# Designing a helical minibinder against a putative pre-16S rRNA nuclease

The target was a putative pre-16S rRNA nuclease from Phycisphaerae, or possibly one domain of it.

Target sequence: MFNRGSHSMRYLAIDLGARRTGLAFGDDETVIATPHDTVVTSDPEQRLVLILREIEREQPDALVIGLPLNMDGTEGPGAKEARSVAEELTRRTGLTAHLADERLSTAEADEQMSGHGLTRKDKKNRRDALAAAAILRRFLESLNQPGDPDAASDASPN

The site combined strands carrying the nonpolar target residues F25, I32 and P35 with helices carrying E58, D122, R126 and L130. An 87-residue minibinder faced this surface with its third and fourth helices.

Starting binder: SSEEELARLRRELAEWARKLAEKVRRSGDPEQQKLLPYAERFAEDPSVENARELLERYERMPAHVWMEYNEDIKRLMRLLGAVVRLR

The two are predicted to dock like this:
């Protein structure tokens, strides 16, 4: 059984993309993940600045960064970047940055992406924020399943 | 005190939930009107369960509805989280 001295935590989730980075926020008490926004830039330094601005605005207690994995569990394209961004955000903010396996949310994102090809630019931004929310929701759900350490990955920079 | 803070947060949550329902009710957009039953239910009982139903419906709305209500939804979910933390 878990400790009753609950330390309710608010999270900002980040789903990095080459041009579009989805953001979502939520907390472990309600286990609600709300799509937040999308950062649109191809410049990695500007992306970092914009993410830091969102962290300052939202004041989360911790971060969740999507970790792209291949279906066989090896790190996929973008995993090194995700780890690098997580480390830098922790260095700049002092917040723990959890790396979350995004394979578990891919089927839901793929369905939305199929309809996406017929949509306008705003629907792309919405889709990216929804993907970040799906990653966060699964992460929050894993925290509420005690006794399953594989369900909650932790990024070691903390 | 904790009890005073909880009561204040509950009033604030109820106020903003009612404001959301009013905003939706006054909209002339048929897509926005699809949120109304969920917004009204949440305003009558701002529970986690009703929040989830509202959010699930909101997530299926067109992008222009999402952009219109994004800040309202974020505020309500933060307030609900704060209420639940103190409960």
């Amino acid at each position: 059984m878990f400790n009753r001295g609950s330390h309710s935590m608010r999270y900002l989730a980040i789903d990095l993309g080459a041009r579009r980075t989805g953001l979502a926020f939520g907390d472990d008490e309600t286990v609600i993940a709300t799509p937040h926004d999308t950062v649109v830039t191809s410049d990695p330094e500007q992306r970092l600045v914009l993410i830091l601005r969102e962290i300052e605005r939202e004041q989360p207690d911790a971060l969740v960064i999507g970790l792209p994995l291949n279906m066989d569990g090896t790190e996929g394209p973008g995993a090194k970047e995700a780890r690098s961004v997580a480390e830098e955000l922790t260095r700049r903010t002092g917040l723990t940055a959890h790396l979350a396996d995004e394979r578990l949310s891919t089927a839901e994102a793929d369905e939305q992406m199929s309809g996406h090809g017929l949509t306008r630019k705003d629907k792309k931004n919405r889709r990216d924020a929804l993907a970040a929310a799906a990653i966060l929701r699964r992460f929050l759900e894993s925290l509420n399943q005690p006794g399953d350490p594989d369900a909650a990955s932790d990024a070691s920079p903390n | 005190s904790s009890e005073e803070e909880l009561a204040r947060l509950r009033r604030e949550l109820a106020e903003w939930a009612r404001k959301l329902a009013e905003k939706v009710r006054r909209s002339g957009d048929p897509e926005q009107q699809k949120l109304l039953p969920y917004a009204e239910r949440f305003a009558e009982d701002p529970s986690v369960e009703n929040a989830r139903e509202l959010l699930e419906r909101y997530e299926r709305m067109p992008a222009h509805v999402w952009m219109e209500y994004n800040e309202d939804i974020k505020r309500l979910m933060r307030l609900l989280g704060a209420v639940v933390r103190l409960r």

All structures and binding outcomes here came from computed models of the interface, and none was measured. Each mutant was made from, and compared with, the best design so far.

## 1. M77Q

This replacement in helix 4 was predicted to be deleterious. Methionine had rested against target I32, whereas glutamine hydrogen-bonded to target T34 and the backbone of F25 and I32. Those bonds may not have repaid the cost of taking a polar amide out of water.

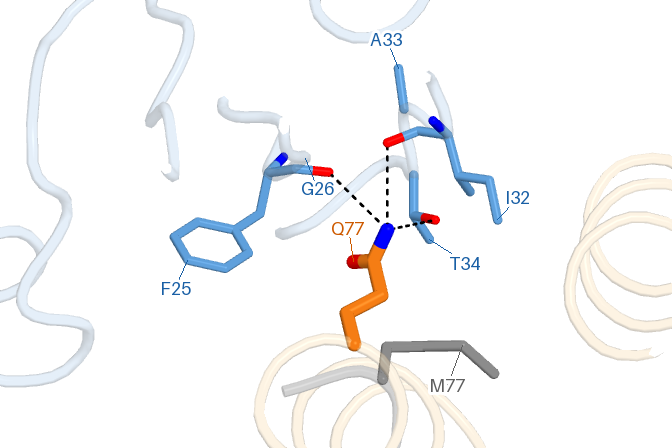
M77Q near target F25, I32 and T34, with the old side chain gray, the new one orange and target residues blue. Each close-up shows one of several predicted models, with close polar atoms joined by dashes; the description keeps to bonds found in a majority of the models.

## 2. E59D, N70E and R78Y

Together, these were predicted to be deleterious. The shorter D59 in helix 3 lost contact with target P35, and E70 in helix 4 only grazed target H36. Further along, Y78 lay against target R10 but gave up the salt bridge to target E58. Either loss could have mattered.

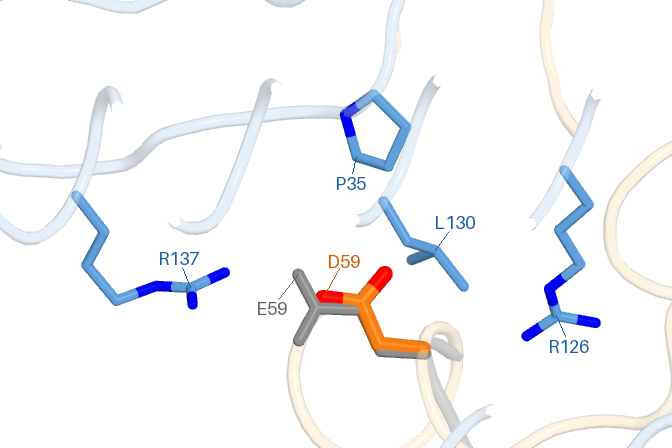
E59D near target P35, R126 and L130, with the old binder laid onto the new pose.

## 3. A21E, W66Y and V84R

The prediction for this mutant was strongly deleterious. E21 in helix 1 made no lasting target contact. In helix 4, the smaller Y66 ring lost target A129, while R84 left target T30 and formed salt bridges with D27 and E29. It also approached the positive target R10, and the binder shifted, so repulsion or disturbed packing may have outweighed the new bridges.

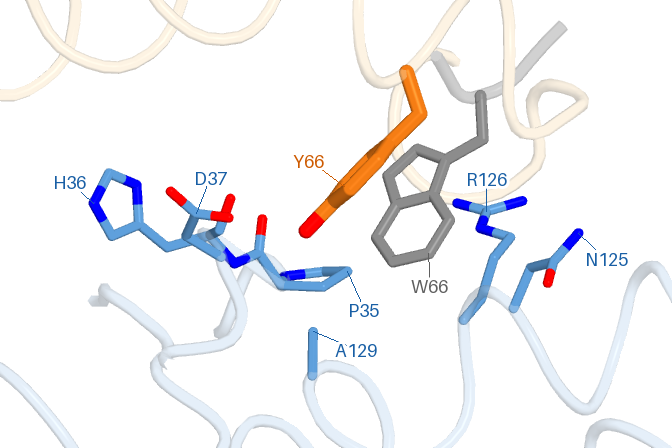
W66Y beside target P35, R126 and A129.

## 4. R52W

Tryptophan at this helix 3 position was predicted to be deleterious. It preserved the hydrogen bond to the target T30 backbone and added packing against target I32, so the contacts did not explain the result.

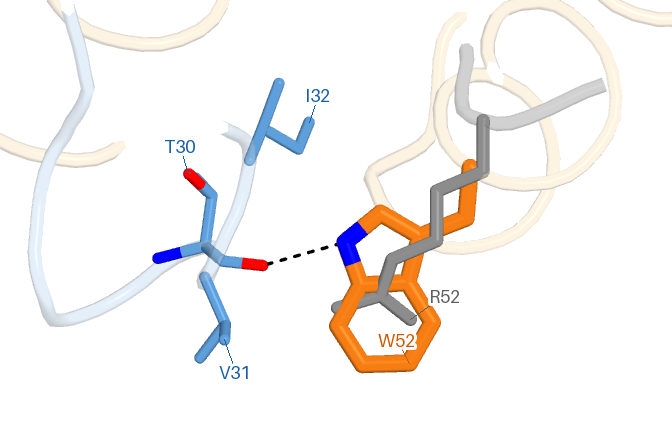
R52W beside target T30, V31 and I32.

## 5. R52Q, R60L and I73M

This combination was predicted to be deleterious. Q52 exchanged the hydrogen bond to target T30 for contact with target I32, while binder positions 60 and 73 remained marginal. The lost bond may have contributed, although R52W had suffered even with it intact.

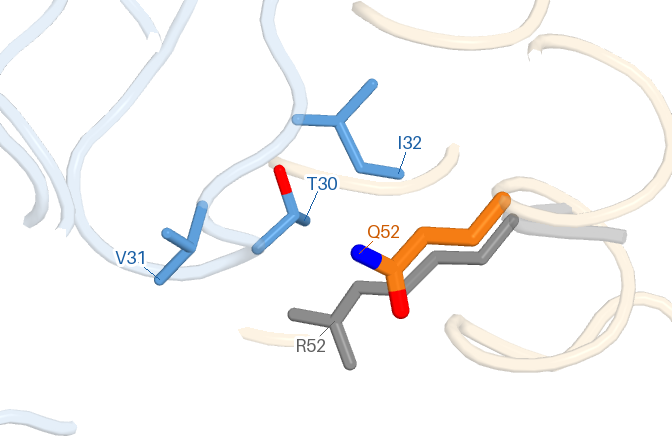
R52Q beside target T30, V31 and I32.

## 6. R52I, A63G and R78G

A strongly deleterious effect was predicted, and the binder could not be placed reliably. The replacements removed side chains that had engaged target T30, D122 and E58. Glycine's flexibility may also have destabilized helix 4.

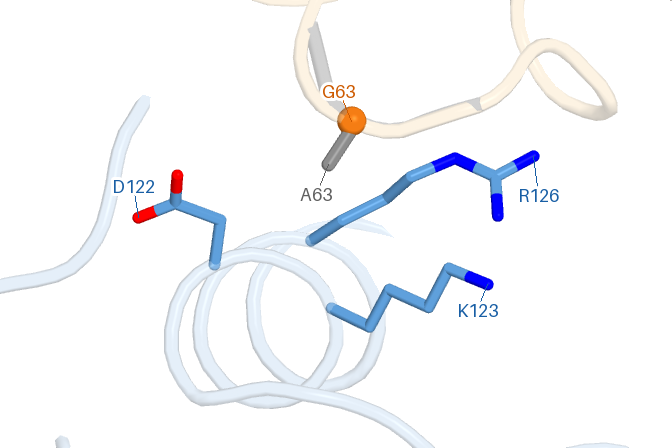
A63G near target D122, K123 and R126, with the mutant laid onto the earlier design's pose.

## 7. L55Y and R60Y

This helix 3 pair was predicted to be strongly deleterious, and no trustworthy arrangement of the complex emerged. L55 had sat against target T34, whereas R60 had only brushed target R126. Crowding at position 55 was therefore plausible, but was not isolated.

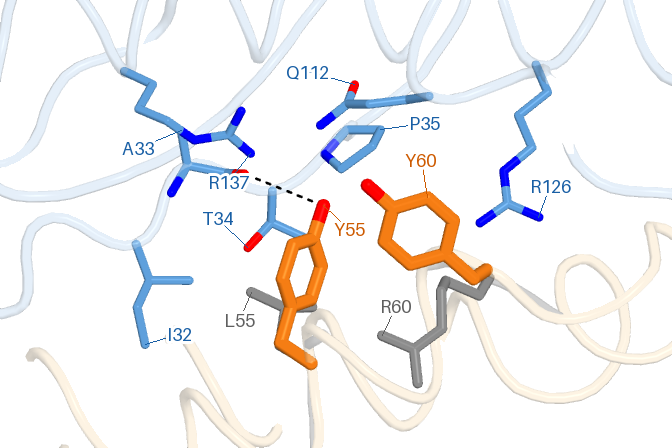
L55Y and R60Y with target I32, T34 and R126.

## 8. A51M and R78Y

These replacements were predicted to be deleterious. In a shifted pose, the longer M51 reached from helix 3 to target I32, and Y78 again traded the bridge with target E58 for packing against target R10. Both mutants containing R78Y thus lost ground, suggesting that a positive charge suited this position.

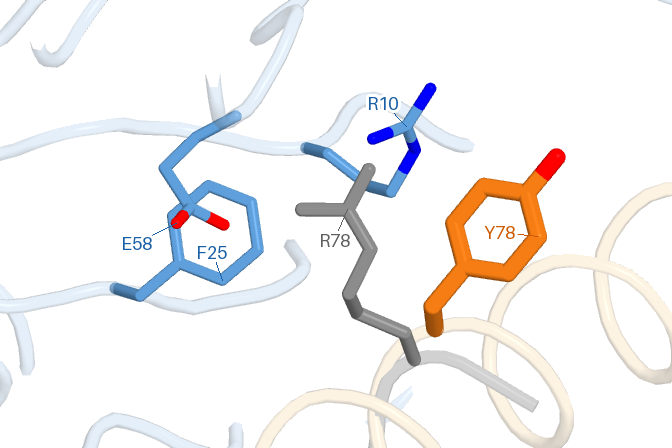
R78Y among target R10, F25 and E58.

## 9. L55K, R60Y and A63V

The predicted effect was strongly deleterious, with no dependable binding geometry. Lysine brought charge to where leucine had met target T34, and valine, a poorer helix former, replaced the alanine by target D122. However, R60Y was shared with mutant 7 and could have harmed both.

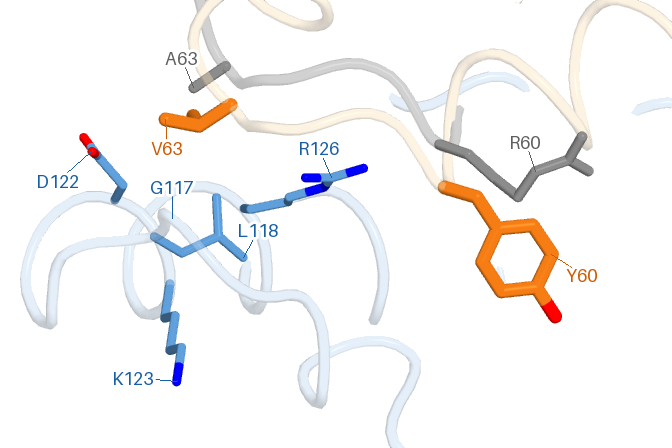
A63V and R60Y with target L118, D122 and R126.

## 10. A63S

Serine early in helix 4 was predicted to be neutral. It stayed against target D122 and also reached target L118, suggesting room for a small polar group. A63 was retained.

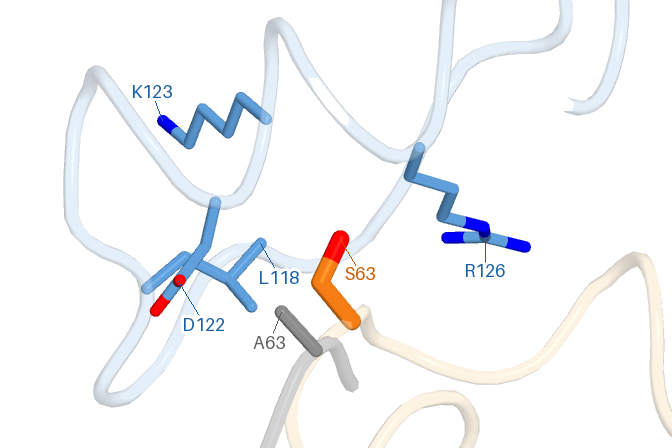
A63S near target L118, D122 and R126.

## 11. L55I

Exchanging leucine for its isomer was predicted to be neutral. The binder shifted, and I55 only skimmed target I32, A33 and T34, so leucine's close fit against T34 seemed dispensable. The starting binder remained the best design so far.

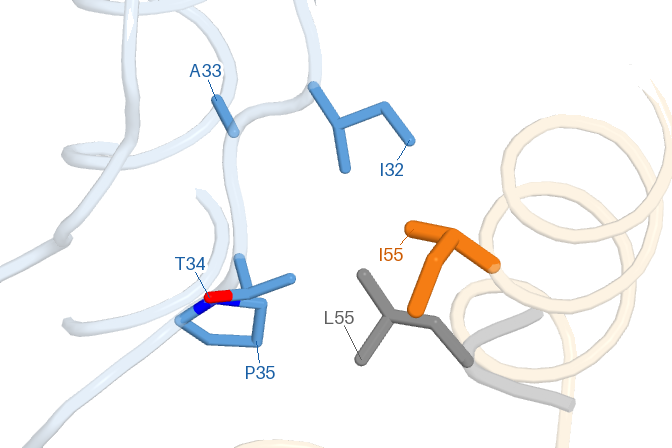
L55I beside target I32, A33 and T34.

## 12. E59K and M77A

This mutant was predicted to be deleterious. As the binder moved, K59 met target Q112 but lost contact with target P35 and the backbone hydrogen bond to target R126. A77 no longer reached target I32. Charge reversal, lost nonpolar bulk or both may have been responsible.

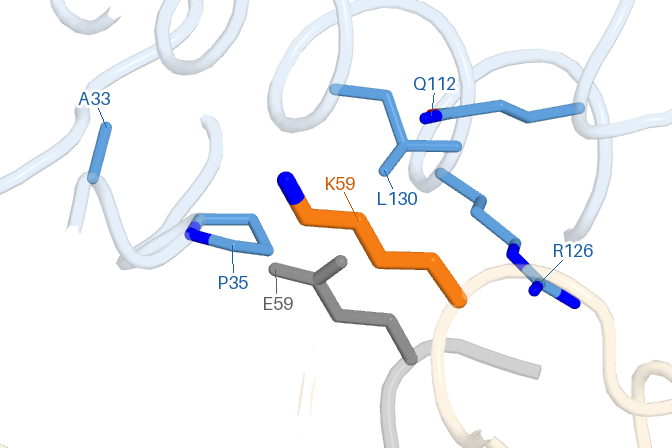
E59K among target P35, Q112, R126 and L130.

## 13. N70K, R78K and L80S

These helix 4 replacements were predicted to be beneficial. Where asparagine had hardly reached the target, K70 formed a salt bridge with target D37. K78 preserved the bridge to target E58 but left target F25, S80 made no persistent contact, and the pose shifted. The added charge pair was a likely contributor, though never tested alone. This mutant became the best design so far.

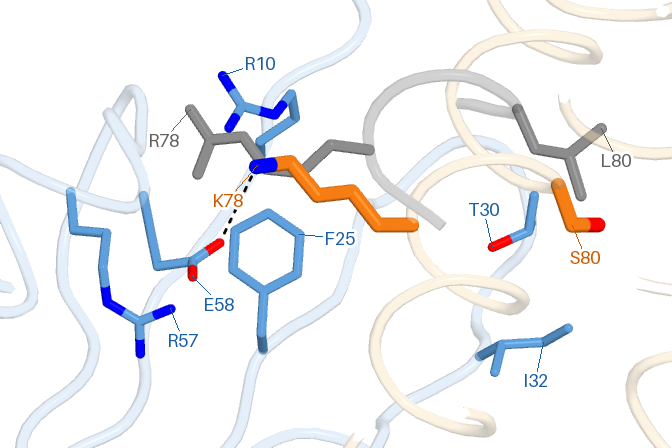
R78K and L80S with target R10, F25, I32 and E58.

## 14. M61V

The prediction was neutral for this replacement in the loop between helices 3 and 4. The hydrogen bond to target R126 persisted, presumably because it used the binder's backbone. Binder M67 gained contact with target D122, but the replacement was not kept.

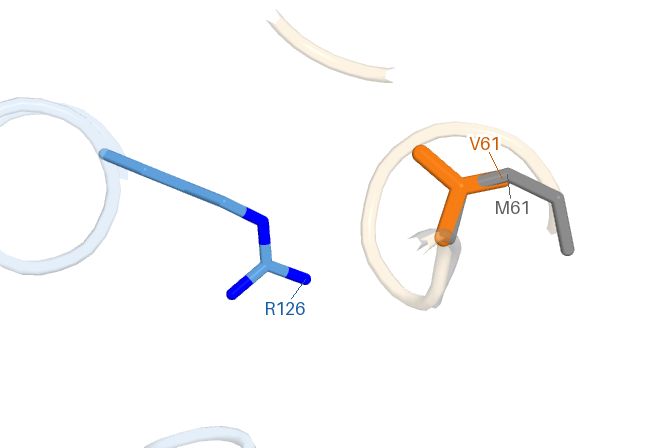
M61V beside target R126.

## 15. W66F

Phenylalanine was predicted to be beneficial here. Its ring stayed against target P35 and R126 and met L130 in place of A129. Binder A63 and M67 now reached target D122, and M67 also met target N125. A compact, wholly nonpolar ring may have let helix 4 settle better; the similarly sized tyrosine carried a hydroxyl and had been tried only alongside other replacements. W66F was carried forward.

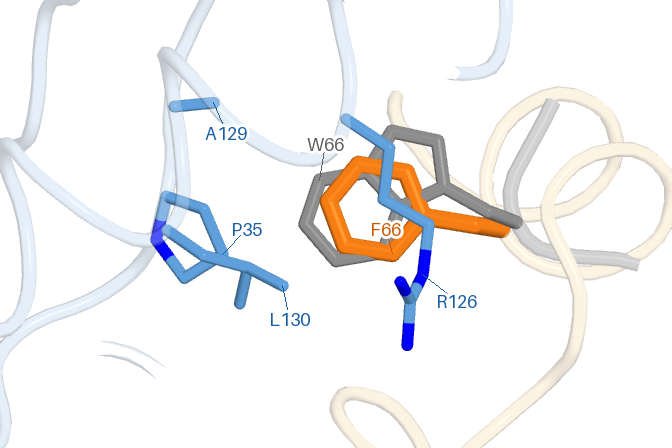
W66F among target P35, R126, A129 and L130.

## 16. K74L and S80L

This pair was predicted to be beneficial. K74 had lain against target H36 and hydrogen-bonded to its backbone. Leucine gave up that bond but packed more broadly, against target F25, H36 and E58, while binder E71 gained a salt bridge to target R57.

The restored L80 only grazed target I32, though it may have steadied the helix. Nonpolar packing at position 74 seemed the more direct explanation, but the effects were not separated. Both replacements were kept.

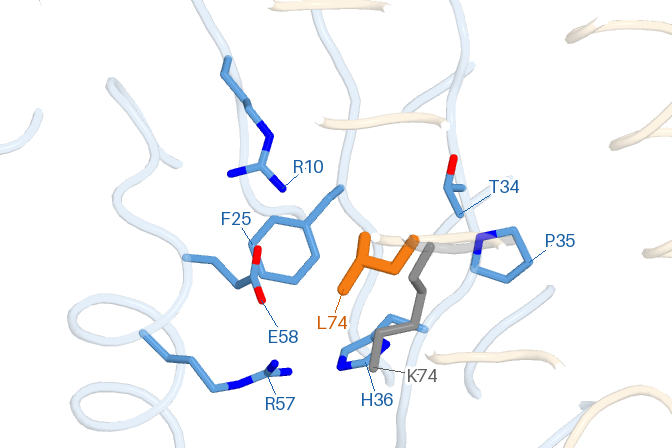
K74L among target F25, H36 and E58.

## 17. M67H

A neutral effect was predicted. Histidine in helix 4 stayed against target D122 and N125, losing contact with R126 but hydrogen-bonding to the D122 backbone. Gain and loss apparently balanced, and M67 stayed.

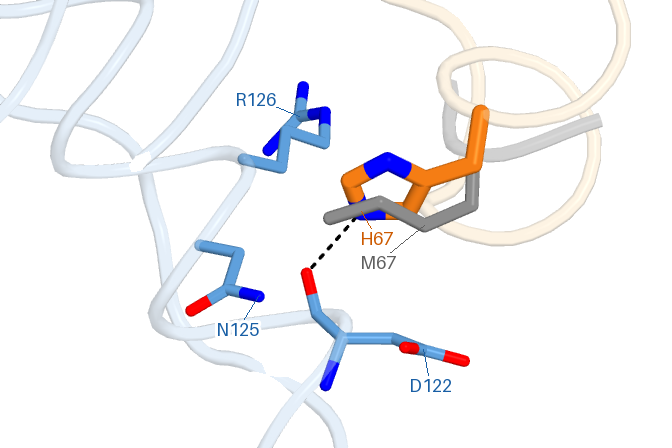
M67H beside target D122, N125 and R126.

## 18. E59V, A63H and L74Y

This combination was predicted to be deleterious. V59 could not keep the salt bridge that E59 had by then formed with target R137. The larger H63 reached target L118, the pose shifted, and binder F66 lost target A129 while binder M67 lost target D122 and N125. These losses may have outweighed gains such as the hydrogen bond from Y74 to target E58.

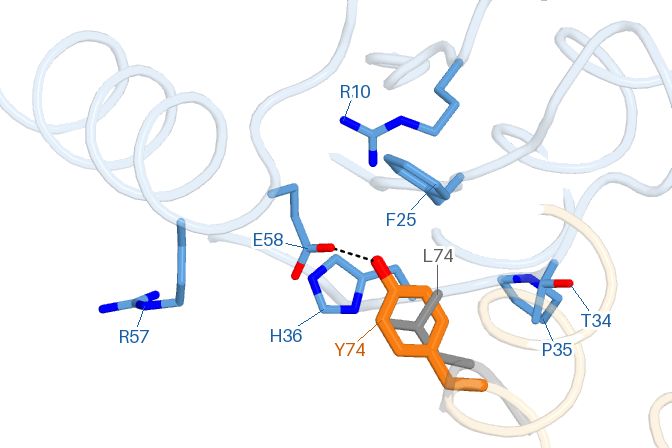
L74Y among target F25, T34, H36 and E58.

## The final design and what the target favored

Mutant 16 was the best overall and was predicted to be far better than the start. It carried W66F, N70K, K74L and R78K, with position 80 back at leucine, and its interface was modelled with confidence.

Final binder: SSEEELARLRRELAEWARKLAEKVRRSGDPEQQKLLPYAERFAEDPSVENARELLERYERMPAHVFMEYKEDILRLMKLLGAVVRLR

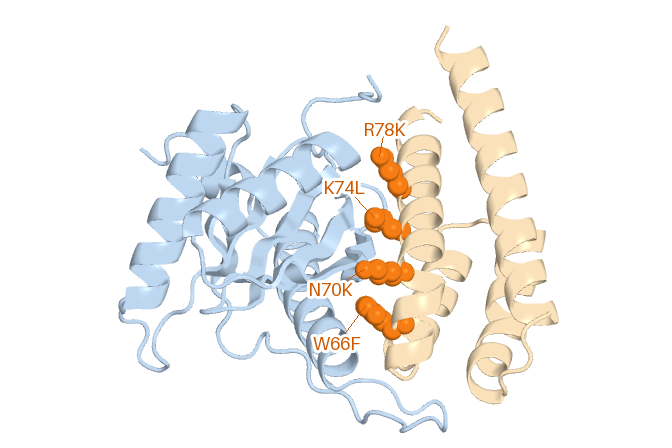
The final complex, with the target pale blue, the binder pale orange and side chains that differ from the start as orange spheres.

The predictions favored a nonpolar face along binder helix 4: a compact aromatic ring at 66 against target P35, R126 and A129, leucine at 74 against target F25 and H36, and methionine at 77 against target I32 and T34. Around this face they favored complementary charges, with binder E59, K70, E71 and K78 paired with target R137, D37, R57 and E58, respectively. Arginine was preferred at binder position 52, by the target T30 backbone, and a small residue suited position 63.

The predictions disfavored glutamine at 77 and tryptophan at 52, even though each made new contacts. Less directly, because the evidence came from combined replacements, they argued against removing the positive charge at 78, replacing glutamate at 59, putting glycine into helix 4, and pairing a bulky or charged residue at 55 with tyrosine at 60.